Scientist: The target is a bacterial DUF7660 domain-containing protein: MDLHEQLAEVMDATTFLAFVHALAADKRANNAWENTNVEAFLDAAIAWAEVSEFGIRQGLSPSNPWAQFATFLYCGKIYE

The starting antibody Fv, numbered sequentially along each chain, is: VH: QVQLVESGGGVVQPGRSLRLSCAASGFSLLNTDTHWVRQAPGKGLEWVAIIFLLGGSTYYADSVKGRFTISRDNSKNTLHLQMNSLRAEDTAIYYCARIKIHPSPSSSSRYLDVWGQGTTVTVSS VL: QSVLTQPPSVSEAPRQRVTISCSGSSSNSNIKSLNWYQQFPGKAPKLLIYYHDKRASGVSDRFSGSKSGTSASLAISGLQSEDEAYYYCAAFDISRGRVVFGGGTKLTVL

Predicted complex (target, then binder):
């Protein structure tokens, strides 16, 4: 299951941690990250949160903050 | 290497529909925000629509809301603009463009770093 | 409403300096993220300046951006006939998720 597909299954602390384990493993194995240092990663995650109302504008529910947090981290990888 | 190429422009009568495409290469549309921007003959640049990364939430200029639909085909890495109920004032060159983010301590900023060459839409009787 | 106002045209002699202004309304806090685009007739726009004063890759240092309060300026020194083009300022309105363009300024080198 790729990261994008696994992201859609995040609903609690257990599935969140499983996603973050997968994200960390992806960094170790994959050179295709857009944001390769901590500053760039955090800046990208922040930029996504700012423009999306922490995902609300993109259909995320405030009743599932775990999905919001996981998407925040995923955008740290991909958003440029 | 990073490139956007628009296609699908043409001459159509008012009330008809047209579908524009923008093929992206050198980067993934899934990971970026992309825009349509248009320019009527002899006029300035007018923003038309945006599709955001991932889930693809969309926003439109008031002048096209309800008539135009922006979409993305991730498997083909292609952006589309479906234009329905076309009017004479929709006559323009249509560009697709990619957003890039510049980080800032107070707030990130955004700019259009890559533009296609444009495709022309003419709506006339 | 976010509005970016530019003069419709400016002109100046070769080798001189010209400044193109861009001003927002008093409620337009997006001015600090202002960008400038150059467009030659029949061509797509090209990024010149982002984040009010940073030059895009490959842009001559004859082009410079600056900001003061709710106003921004693009300055072009050592004017050449090749600088004749339209120049647009633009900002991203985060709260509405959209780009706002100025009306554009036609530069003529006399």

Colleague: Every structure and binding effect we discuss is a computational prediction, not a measurement.

Scientist: The first round changes heavy-chain leucine 54 to valine and arginine 110 to phenylalanine. What happens?

Colleague: The pair ranks worse. In the template, CDR-H2's Leu54 rests against target His4, Tyr74 and Ile78, while CDR-H3's Arg110 hydrogen-bonds to target Ala47 and Tyr79. The mutant cannot be placed reliably, so the cause is unclear.

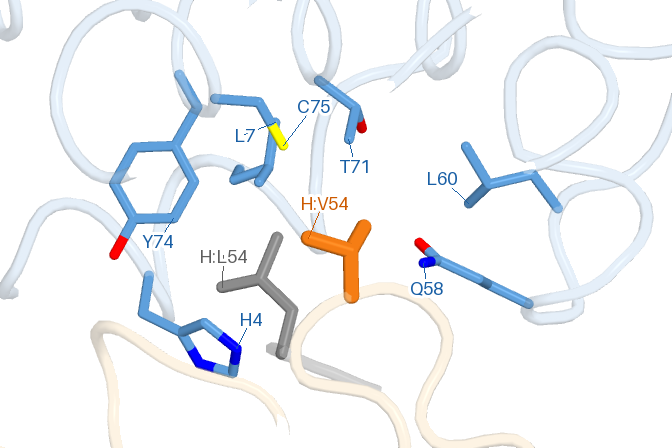
Heavy-chain leucine 54 (gray) to valine (orange), with target residues including His4 and Tyr74 in blue. Here and below, any dashes link polar atoms that lie close in one sampled model; the text follows the consensus of the predictions, so the two can differ.

Scientist: What about heavy-chain asparagine 31 to serine and serine 57 to glycine?

Colleague: That is predicted to be neutral. In CDR-H1, serine keeps the contact with target Ile78. In CDR-H2, glycine loses most of the contact with target Gln58, apparently at little cost.

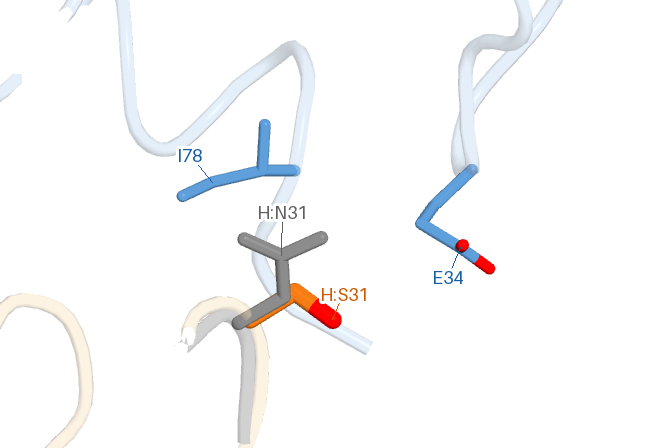
Heavy-chain asparagine 31 to serine, near target Glu34 and Ile78.

Scientist: And heavy-chain leucine 30 to asparagine with tyrosine 59 to aspartate?

Colleague: The ranking hardly moves. Neither position does more than graze the target, before or after, which may explain the tolerance.

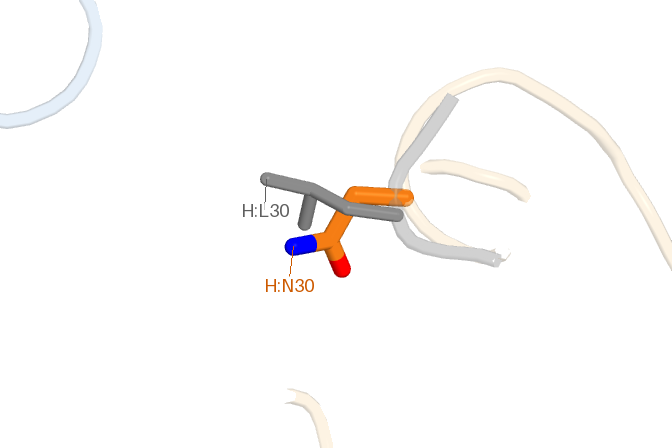
Heavy-chain leucine 30 to asparagine, with no target residue close enough to show.

Scientist: How does heavy-chain isoleucine 101 to phenylalanine fare?

Colleague: It outperforms in silico and becomes the template. This CDR-H3 residue keeps its contacts with target Ala47, Tyr79 and Glu80, including a backbone hydrogen bond to Glu80, and now reaches Asp43 and Ala44. The ring probably covers helix surface that the small alanines leave open.

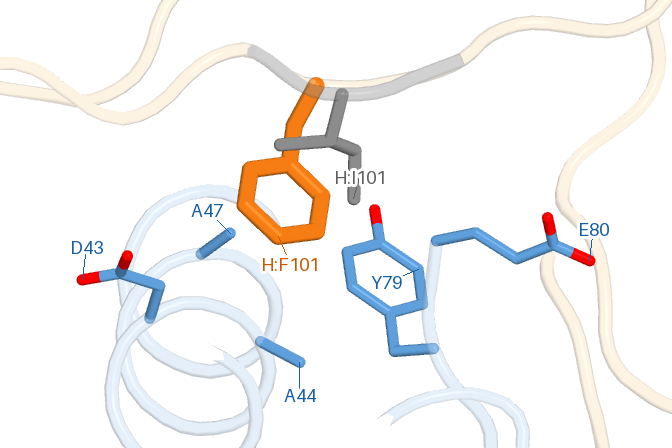
Heavy-chain isoleucine 101 to phenylalanine, with target Asp43, Ala44, Ala47, Tyr79 and Glu80.

Scientist: Next come heavy-chain leucine 53 to tyrosine and serine 108 to histidine.

Colleague: They rank far worse. Position 53 extends from target Tyr79 to Trp48, Cys75 and Ile78, but position 108 loses its side-chain hydrogen bond to target Glu50, and heavy-chain Phe101 its backbone bond to target Glu80. The added bulk may displace the loops.

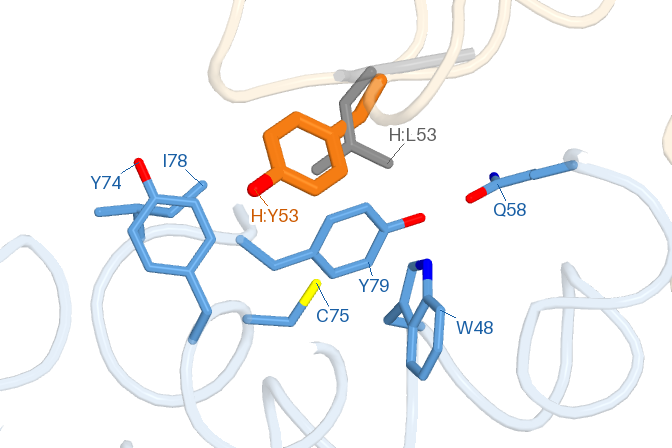
Heavy-chain leucine 53 to tyrosine, among target Trp48, Cys75, Ile78 and Tyr79.

Scientist: What of heavy-chain aspartate 33 to arginine and phenylalanine 52 to methionine?

Colleague: They are predicted to be strongly deleterious. The template's aspartate hydrogen-bonds to target Tyr79, and its phenylalanine lies against target Val51 and Gln58. A longer, oppositely charged residue could disrupt that bond, but there is no dependable mutant structure to show it.

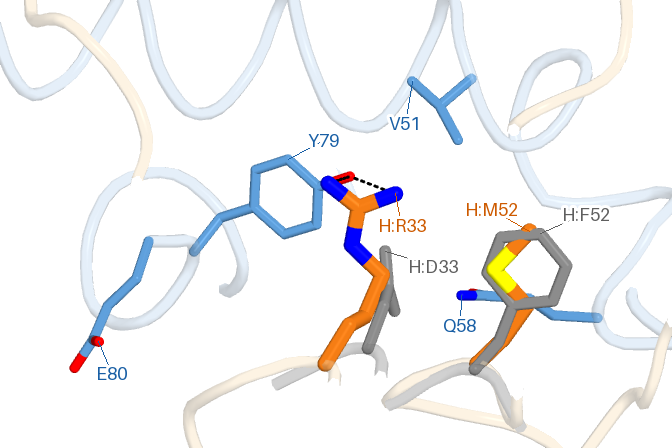
Heavy-chain aspartate 33 to arginine and phenylalanine 52 to methionine, near target Val51, Gln58 and Tyr79.

Scientist: Suppose heavy-chain leucine 53 to tyrosine comes with light-chain glycine 97 to asparagine?

Colleague: That underperforms badly in silico. The asparagine only brushes the target, while the tyrosine again adds target Cys75 and Ile78, and neighboring heavy-chain Leu54 leaves target Tyr74. Both large setbacks with this tyrosine suggest crowding, though neither isolates it.

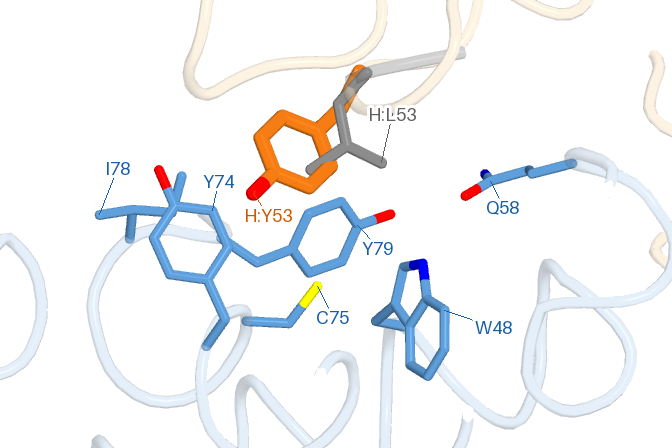
Heavy-chain leucine 53 to tyrosine, beside target Tyr74, Cys75 and Ile78.

Scientist: And heavy-chain phenylalanine 52 to tyrosine with light-chain phenylalanine 92 to tyrosine?

Colleague: The predicted effect is neutral. The heavy-chain ring keeps target Gln58 but loses Val51, which the light-chain ring still touches. Neither new hydroxyl finds a hydrogen-bond partner on the target.

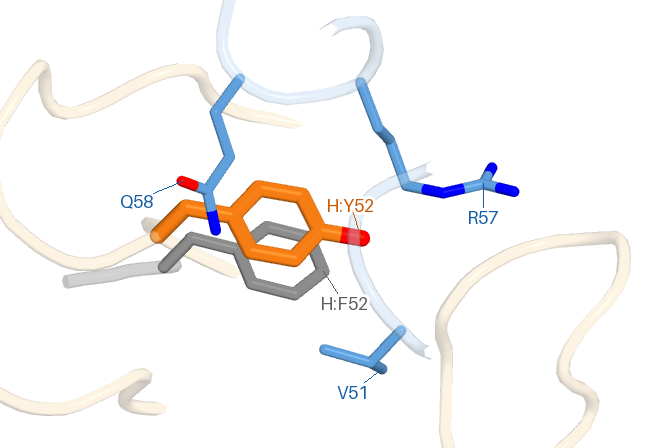
Heavy-chain phenylalanine 52 to tyrosine, near target Val51, Arg57 and Gln58.

Scientist: How about heavy-chain serine 107 to glycine and light-chain arginine 96 to glutamate?

Colleague: They rank level with the template. Position 107 stays peripheral. The glutamate, in CDR-L3, gains a hydrogen bond to target Arg57, but through its backbone, so the reversed charge yields no salt bridge.

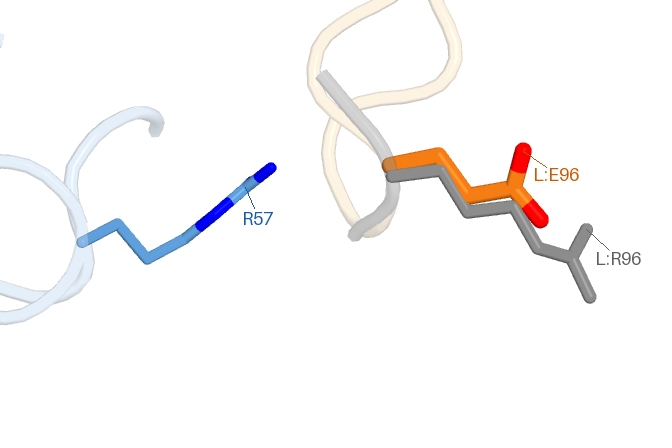
Light-chain arginine 96 to glutamate, beside target Arg57.

Scientist: What do heavy-chain threonine 32 to arginine and glycine 55 to arginine do?

Colleague: Together they are predicted to be beneficial, and both enter the template. Neither position had a stable contact before. Now Arg32 forms a salt bridge with target Glu80, taking over from heavy-chain Lys100, while Arg55 lies along target Leu60 and hydrogen-bonds to Thr71. Arginine's reach plausibly helps at either site.

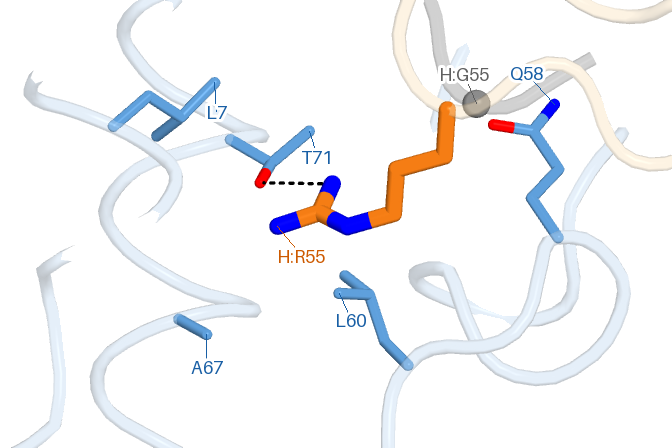
Heavy-chain glycine 55 to arginine, near target Leu60 and Thr71.

Scientist: Then heavy-chain arginine 110 to tyrosine with light-chain glycine 97 to serine?

Colleague: This pair ranks better and is carried forward. The tyrosine gives up arginine's hydrogen bond to target Tyr79, but presses against target Ala47 and Val51 and bonds to both backbones. The serine turns a glancing contact with target Arg57 into a hydrogen bond. Either mutation could account for the gain.

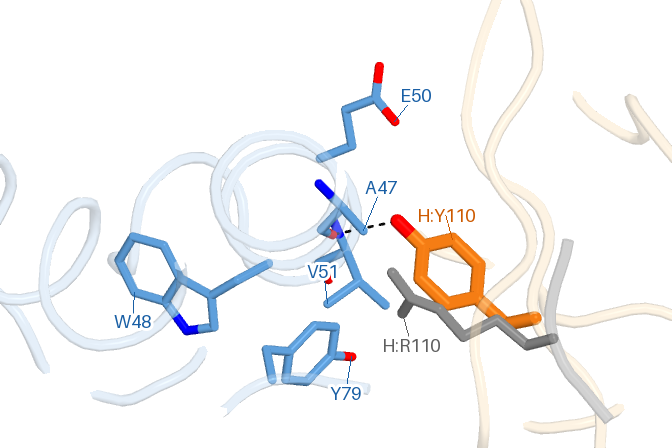
Heavy-chain arginine 110 to tyrosine, with target Ala47, Val51 and Tyr79.

Scientist: What follows from heavy-chain aspartate 33 to tryptophan and tyrosine 110 to tryptophan?

Colleague: The design ranks far worse. The template's hydrogen bonds from these positions to target Tyr79, Ala47 and Val51 are at stake. The large rings may not fit, though without a credible modelled complex that is conjecture.

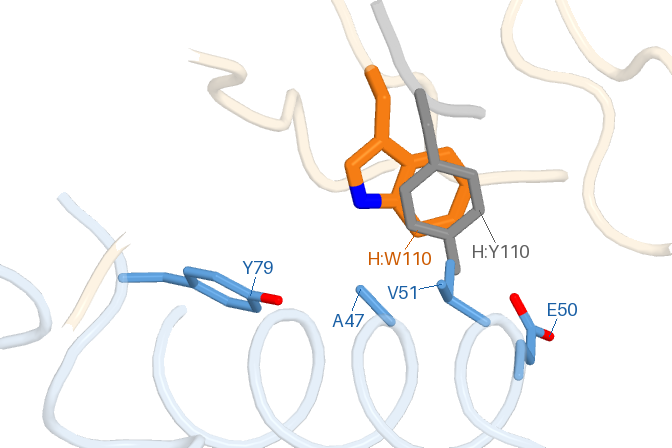
Heavy-chain tyrosine 110 to tryptophan, near target Ala47, Val51 and Tyr79.

Scientist: And heavy-chain asparagine 31 to histidine with tyrosine 110 to threonine?

Colleague: In silico it outperforms the template and replaces it. The histidine keeps target Ile78 and adds packing and a hydrogen bond with Tyr74. The threonine retains only target Val51, and heavy-chain Asp33 loses its bond to target Tyr79. The histidine's gains may outweigh those losses, but the two effects are not separated.

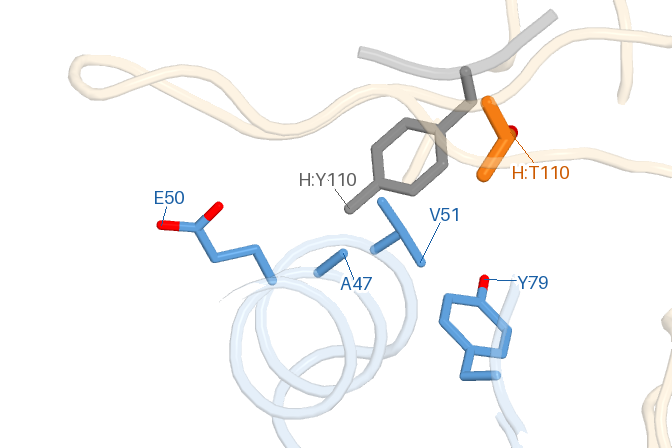
Heavy-chain tyrosine 110 to threonine, near target Ala47, Glu50 and Val51.

Scientist: Now heavy-chain leucine 30 to threonine and phenylalanine 101 to asparagine?

Colleague: These are predicted to be strongly deleterious. Position 30 loses the contact it now has with target His4. The asparagine hydrogen-bonds to target Tyr79 and Glu80 but abandons Asp43, Ala44 and Ala47, suggesting that polar bonds cannot replace the ring's coverage.

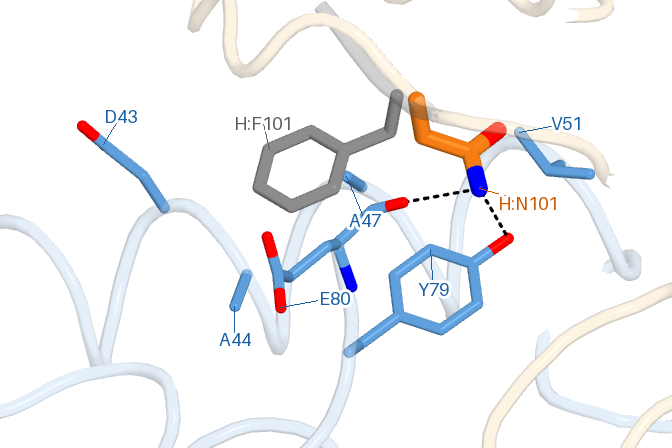
Heavy-chain phenylalanine 101 to asparagine, with target Asp43, Ala44, Ala47, Tyr79 and Glu80.

Scientist: What about heavy-chain leucine 54 to serine and tyrosine 59 to glycine?

Colleague: They underperform by a wide margin in silico. Serine only skims target Tyr74, where leucine was seated, and glycine loses the packing and hydrogen bond that tyrosine makes with target Arg57 in this template. Shrinking both probably strips useful surface from CDR-H2.

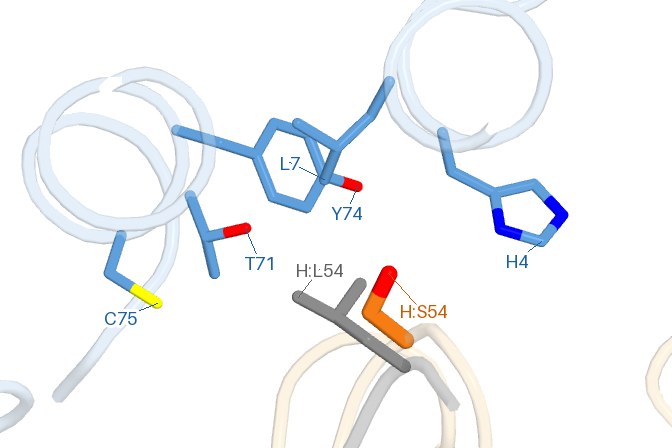
Heavy-chain leucine 54 to serine, near target His4, Leu7 and Tyr74.

Scientist: And heavy-chain phenylalanine 52 to tyrosine alone?

Colleague: It ranks about the same, so the template stands. The ring keeps target Gln58 and adds Arg57, with no evident benefit.

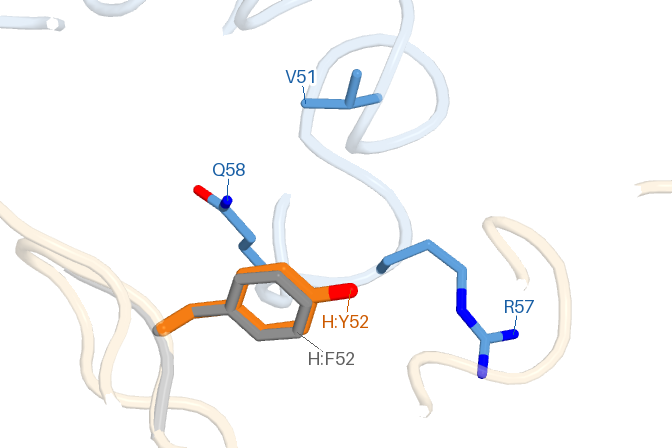
Heavy-chain phenylalanine 52 to tyrosine, beside target Arg57 and Gln58.

Scientist: Which design comes out best overall?

Colleague: The one with heavy-chain His31, Arg32, Arg55, Phe101 and Thr110 and light-chain Ser97. It ranks far better than the start, with a confidently predicted interface: VH: QVQLVESGGGVVQPGRSLRLSCAASGFSLLHRDTHWVRQAPGKGLEWVAIIFLLRGSTYYADSVKGRFTISRDNSKNTLHLQMNSLRAEDTAIYYCARIKFHPSPSSSSTYLDVWGQGTTVTVSS VL: QSVLTQPPSVSEAPRQRVTISCSGSSSNSNIKSLNWYQQFPGKAPKLLIYYHDKRASGVSDRFSGSKSGTSASLAISGLQSEDEAYYYCAAFDISRSRVVFGGGTKLTVL

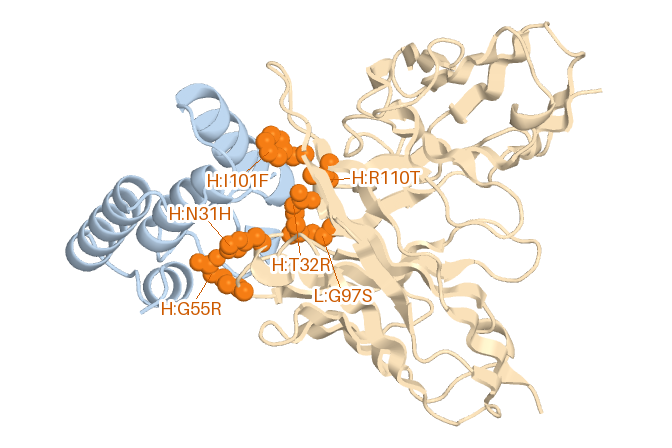
The final complex, with the target pale blue, the binder pale orange and changed side chains as orange spheres.

Scientist: So what does this target want from a binder?

Colleague: Most clearly, the predictions favor an aromatic ring at heavy-chain 101, spanning target Asp43, Ala44, Ala47 and Tyr79. From paired mutations, they also favor heavy-chain arginines at 32 and 55 for target Glu80 and Thr71, heavy-chain histidine at 31 for target Tyr74, and a small hydroxyl side chain at light-chain 97 for target Arg57. Heavy-chain 52 accepts phenylalanine or tyrosine, and 110 accepts tyrosine or threonine against target Val51.

On the heavy chain, again from paired evidence, they favor keeping Leu53, Leu54 and Tyr59, and avoiding bulky residues at 33, tyrosine at 53, smaller side chains at 54 and a small polar residue at 101.